Target, ketohydroxyglutarate aldolase from Pseudomonadota: MNRVNVAVAVAEDARDCIYEVAAACRAVGLDHTATLTSVGVLTGSVEFATLAKLWAIPGVLAVEFERGFQS

Starting binder, a nanobody (VHH): EVQLLESGGGEVQPGGSLRLSCAASGFTDRVVASHWYRQAPGKQREWVSTILEDGDTLYASSVKGRFTISRDNAKNTLYLQMSSLRAEDTAVYYCAKKTLGPGGRSSATYWGQGTLVTVKP

A model of the two together, with the target as the first chain:
């Protein structure tokens, strides 16, 4: 299983530029689903190997993901 | 004992050019991004440019076309070539490097002490 669902938390001081952060995330391979502007989160999916690139994007505070968990 | 040391700041006329350097040492974790930030007096620190692990580059819209980020991996040195400088570029410039912990669930950001760039009329 190579793809994971992610939530990318945008740093408070980058929220004014959230759409630029989203574009940078898409450029590195984020399959972007939604921008939750009120809480500063980008949702979507990536290849697992791409997770490190998301962390590298300026304005990204954290990347949360689930490793194949079933509920 | 991670160390980042910026140099190359100084005074310059509008339209002028400067090249900043950031010498890095002591990193043991994977460095996933190298950045330039700046902070003008009384303002919050502002992102300027990033070079990714694979060499891809990103720029803030305010500097795109005027600034170029680059690196020399053999010298462990990050560069920022600044041209067409304007008064609003006056700031302390910081290099920063972001590392990623094992498993990709945590990160740390390391900062240099800064180098001052002053663009005088």
């Amino acid at each position: 299983m190579n793809r994971v669902n992610v939530a990318v938390a945008v740093a408070e001081d980058a929220r004014d530029c959230i759409y630029e952060v989203a574009a940078a995330c898409r450029a590195v391979g984020l399959d972007h689903t939604a921008t939750l502007t009120s809480v500063g989160v980008l949702t979507g999916s990536v290849e697992f190997a791409t997770l490190a690139k998301l962390w590298a994007i300026p304005g990204v505070l954290a990347v949360e993901f689930e490793r194949g968990f079933q509920s | 004992e991670v160390q980042l040391l910026e140099s190359g700041g100084g005074e310059v006329q509008p339209g002028g050019s400067l090249r900043l350097s950031c010498a890095a040492s002591g990193f043991t974790d994977r460095v996933v991004a190298s950045h330039w930030y700046r902070q003008a007096p009384g303002k919050q620190r502002e992102w300027v440019s990033t070079i990714l692990e694979d060499g891809d580059t990103l720029y803030a819209s305010s500097v795109k076309g005027r600034f170029t980020i680059s690196r020399d991996n053999a010298k462990n040195t990050l560069y920022l070539q600044m041209s067409s400088l304007r008064a609003e570029d006056t700031a302390v410039y910081y290099c920063a490097k972001k590392t990623l912990g094992p498993g990709g669930r945590s990160s740390a950001t390391y900062w240099g002490q800064g180098t001052l760039v002053t663009v005088k009329p």

The site centred on a target helix bearing A52, K53, W55 and A56, and continued through a loop with P58 and V60 to a strand with F65. Numbering is sequential along each chain and follows no antibody scheme. In the starting nanobody, CDR1 and CDR2 met over target A56, binder D54 formed a salt bridge with target K53, and binder W47, T50 and L58 surrounded target P58. CDR3 covered target W55, with binder K98 hydrogen-bonding to the target backbone at W55 and V60. All structures and effects on binding were computed, and none was measured.

The first mutant carried V32Y, replacing a CDR1 valine that rested on target A56. Predicted affinity turned out far lower. The mutant could not be placed reliably on the target, perhaps because tyrosine was too large for the space beside the helix.

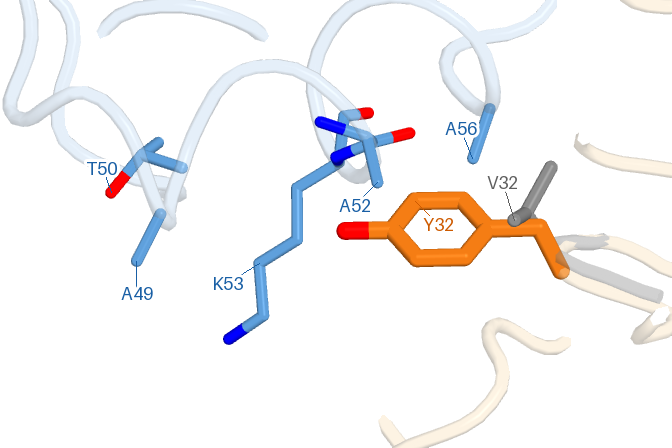
V32Y laid onto the earlier pose, with the old side chain gray, the new one orange and target A49, T50, A52, K53 and A56 blue. In every panel, a dashed line is a polar contact in that particular model; some don't hold up in repeat predictions, and the text doesn't count them.

R105I and S107P changed CDR3 residues that touched target F65 and W55, respectively. Of the start and this mutant, the better predicted binder was the start. No dependable binding mode emerged. Proline may have distorted the loop, or the arginine may have been missed.

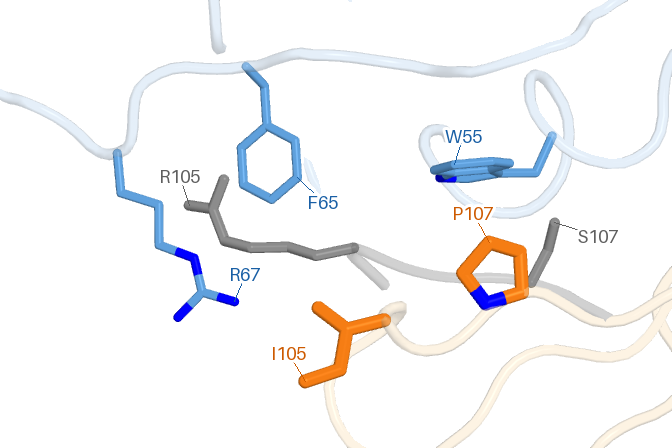
R105I and S107P laid onto the earlier pose, with target W55, F65 and R67.

L52F enlarged a CDR2 leucine that lay against target A56. It appeared about neutral for modelled binding, so the start remained the working design. The ring reached target V28, K53 and I57 as well as A56, but CDR3 lost hydrogen bonds from K98 to target V60 and from G104 to target W55, along with the contact of R105 with target F65. Gains and losses plausibly cancelled.

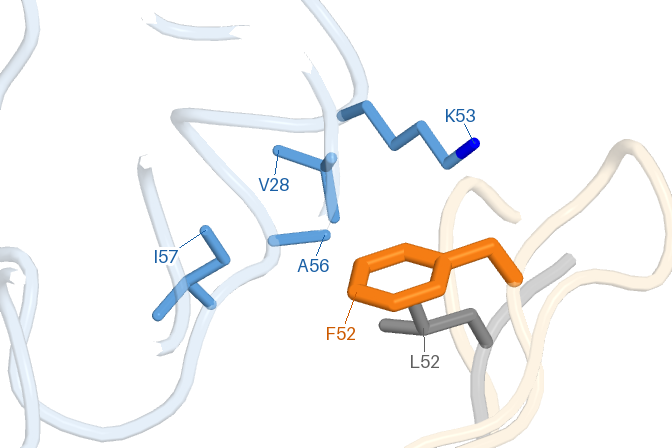
L52F with target V28, K53, A56 and I57.

V32I added one carbon to the valine on target A56. Computed affinity came out higher, and this mutant became the working design. Isoleucine kept target A56 and also reached W55, suggesting a gap that suited a modest aliphatic extension but could not hold tyrosine.

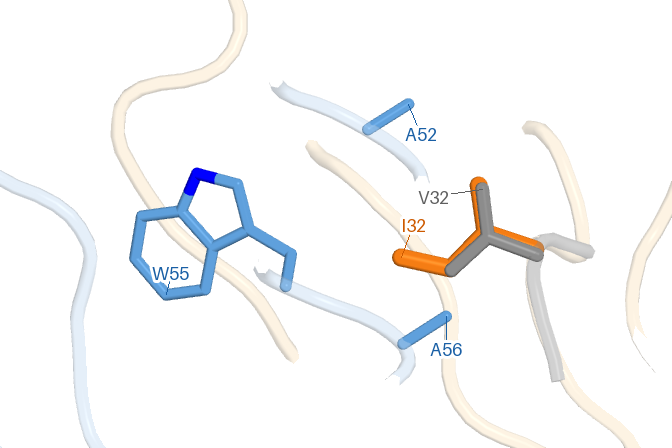
V32I with target A52, W55 and A56.

L52F was next combined with S107A. Binder L52 now only grazed target V28 and A56, while binder S107 touched target W55. Of the two designs, the mutant was predicted to bind better, and both mutations were carried forward. The phenylalanine lay across target K53, A56 and I57, the alanine stayed on target W55, and binder D56 gained contact with target K53. Broader coverage of the helix and a less polar neighbour for the tryptophan could each have helped.

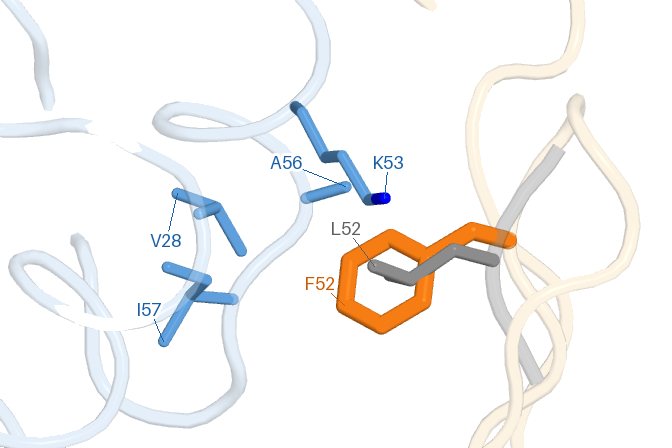
L52F with target V28, K53, A56 and I57.

L100W replaced a CDR3 leucine seated against target A52 and W55. It appeared to compromise predicted binding severely. Tryptophan kept the same partners and binder F52 gained target V28, but binder G104 lost its hydrogen bond to target W55 and binder R105 left target F65. The bulky ring probably displaced the rest of the loop.

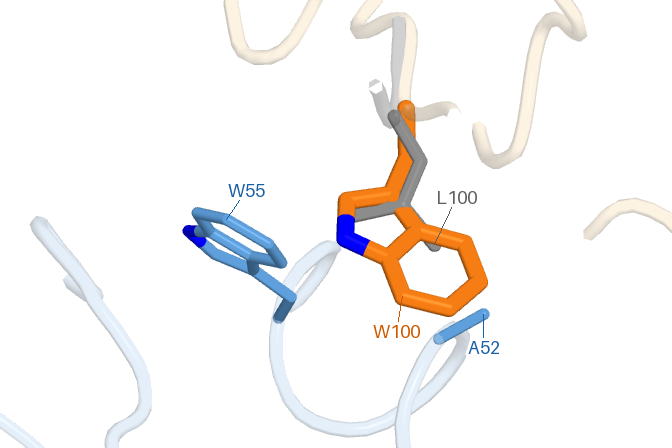
L100W with target A52 and W55.

R105I alone removed an arginine that lay along target F65 and hydrogen-bonded to its backbone. Modelled affinity turned out lower. Isoleucine merely brushed target W55, and binder D56 no longer rested against target K53. A short hydrocarbon side chain cannot donate arginine's hydrogen bond, which likely contributed.

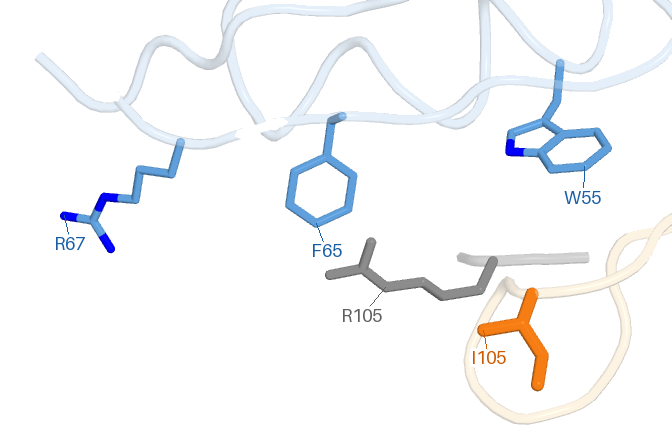
R105I with target W55, F65 and R67.

A107W changed the alanine beside target W55. Between this mutant and the working design, the predictions strongly favored the working design. The new ring contacted target L61 instead, and binder F52 and K98 gained target V28 and A56, respectively. However, target W55 lost its contact with binder I32 and its hydrogen bond with binder G104, and target A52 lost binder L100. The added bulk seemingly disturbed the fit around the helix.

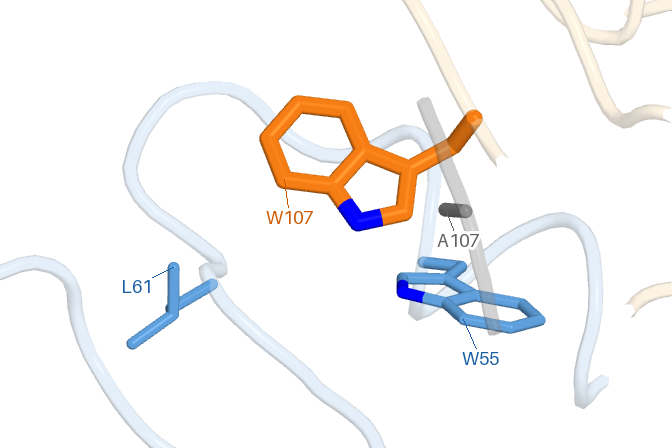
A107W with target W55 and L61.

R30F and A33V altered CDR1, where the arginine skimmed target A52 and the alanine sat on target A56. The pair appeared to weaken computed binding greatly, and no reliable complex was obtained. Valine may have crowded a close approach to the helix, though its effect could not be separated from that of R30F.

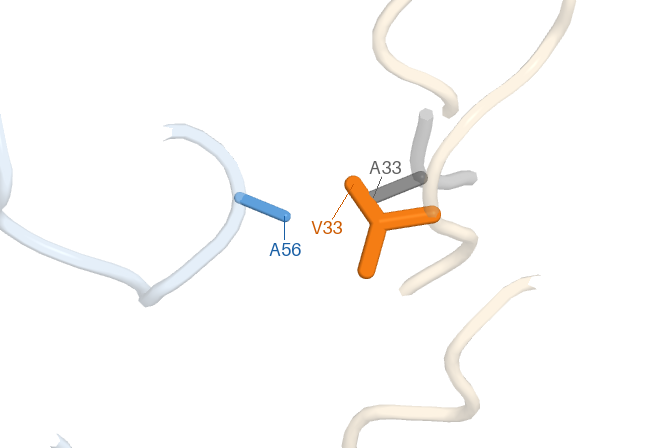
A33V with target A56.

D56R reversed the charge of a CDR2 aspartate that touched target K53 and formed a salt bridge with it. Predicted affinity fell sharply. The mutant had no convincing placement, consistent with exchanging attraction to the lysine for repulsion.

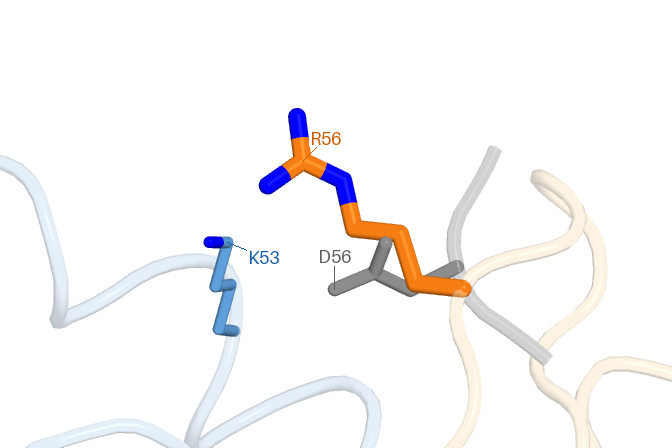
D56R with target K53.

G104L gave a side chain to a CDR3 glycine whose backbone hydrogen-bonded to target W55. The better modelled binder was the mutant, which became the working design. Leucine preserved that bond and added contacts with target F48, L51 and F65. It probably helped by burying a hydrophobic patch that glycine had left uncovered.

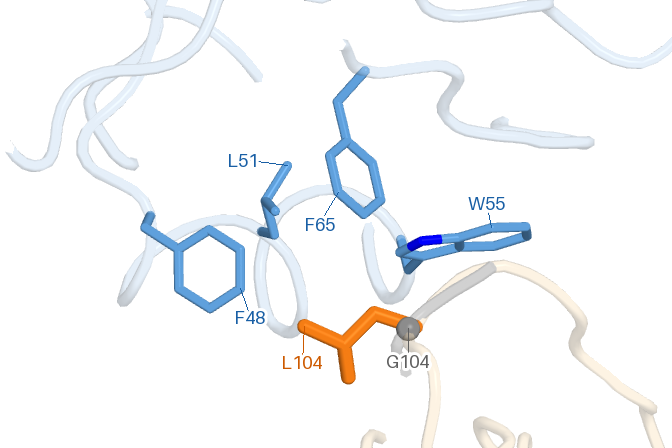
G104L with target F48, L51, W55 and F65.

I32V and R105V shortened both the isoleucine on target W55 and A56 and the arginine bonded to target F65. Together they appeared to reduce predicted binding. Binder V32 retained only target A56, and binder V105 just grazed target W55, although binder H35 gained target P58. Either loss could have mattered, given the earlier single mutants at these positions.

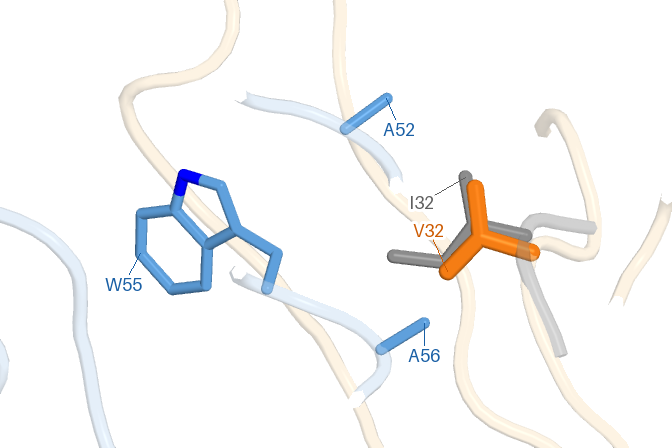
I32V with target A52, W55 and A56.

R30Q neutralized the CDR1 arginine that made only glancing contact with target A52. Computed affinity turned out much lower. Glutamine had no consistent target partner, while binder H35 gained target P58. These contacts did not explain so large an effect.

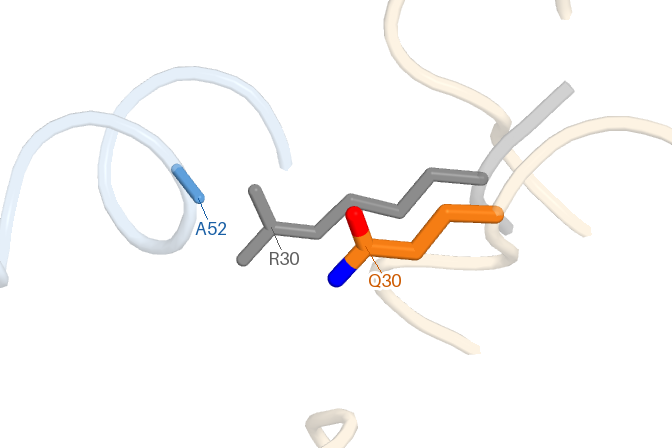
R30Q with target A52.

F52G and L100M changed the ring spanning target K53, A56 and I57 and the leucine on target A52 and W55. The working design was by far the better predicted binder. Methionine kept the leucine's partners, but glycine made no lasting contact, and the salt bridge from binder D56 to target K53 disappeared. Loss of the ring was a plausible cause, though neither mutation was tested alone.

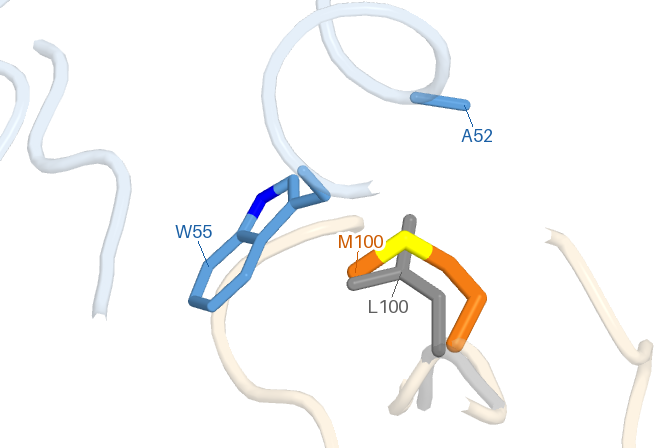
L100M with target A52 and W55.

F52L and R105I replaced that same ring on the helix and the arginine at target F65. The combination appeared to damage modelled binding heavily. Leucine reached only target A56, isoleucine touched target F65 without a hydrogen bond, and binder H35 again met target P58. Weakening two separate parts of the interface may have compounded the cost.

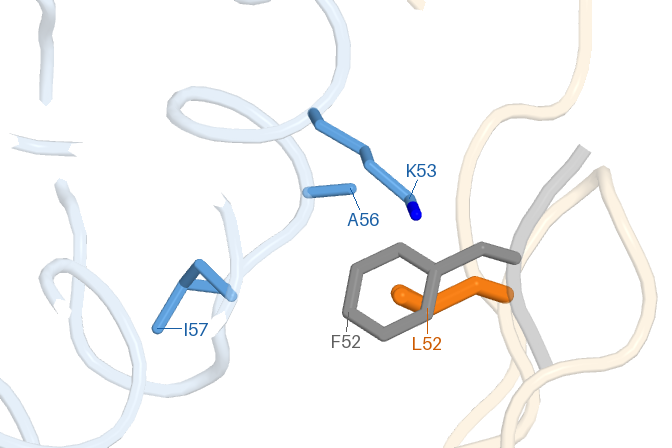
F52L with target K53, A56 and I57.

L100I exchanged the leucine on target A52 and W55 for its isomer. Expected affinity was essentially unchanged, and leucine was retained. Isoleucine met the same residues, suggesting that size mattered more here than branching.

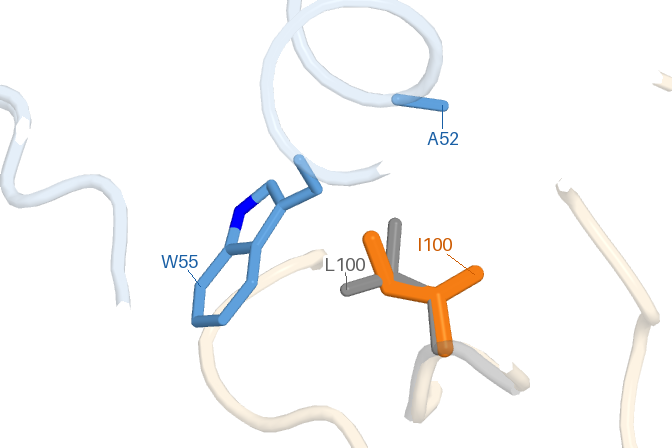
L100I with target A52 and W55.

D56G and A107I changed the aspartate paired with target K53 and the alanine against target W55. Of the two designs, the working design was predicted to bind far better. Glycine held no stable contact. Isoleucine still touched target W55, but binder L100 lost that residue, and hydrogen bonds from binder L104 to target W55 and from binder R105 to target F65 vanished. Both the missing charge and crowding in CDR3 could have contributed.

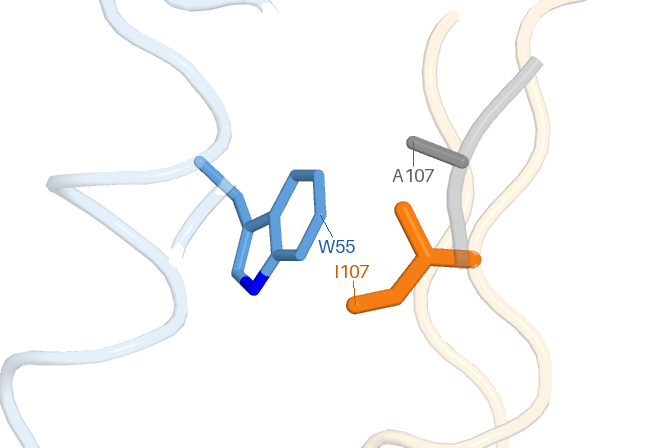
A107I with target W55.

The best design overall carried V32I, L52F, G104L and S107A, and was predicted to bind far better than the start, with a confidently modelled interface: EVQLLESGGGEVQPGGSLRLSCAASGFTDRVIASHWYRQAPGKQREWVSTIFEDGDTLYASSVKGRFTISRDNAKNTLYLQMSSLRAEDTAVYYCAKKTLGPGLRSAATYWGQGTLVTVKP

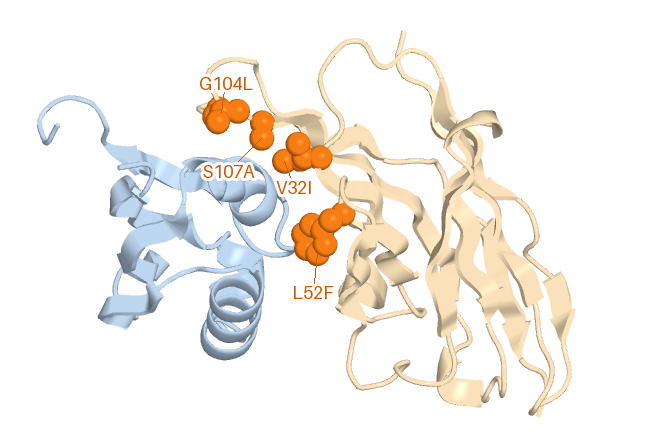
The final complex, with the target pale blue, the binder pale orange and side chains that differ from the start as orange spheres.

Against this target, the predictions favored hydrophobic side chains sized to fit around the helix. On the binder, that meant isoleucine at 32 against target W55 and A56, leucine or isoleucine at 100 against target A52 and W55, and leucine at 104 on the target patch of F48, L51 and F65. Binder F52 across target K53, A56 and I57 was favored together with a small binder A107 beside target W55. Binder A33 lay close to target A56, while binder W47 and L58 covered target P58.

The favored design also kept its polar anchors: acidic D54 and D56 facing target K53, and K98 and R105 bonded to the target backbone. Binder R30 was preferred as well, for unclear reasons. The predictions argued against large aromatics at binder positions 32, 100 and 107, a positive charge at 56, and short hydrophobic residues at 105. Added bulk was favored where it reached more of the target while leaving the existing CDR3 hydrogen bonds intact.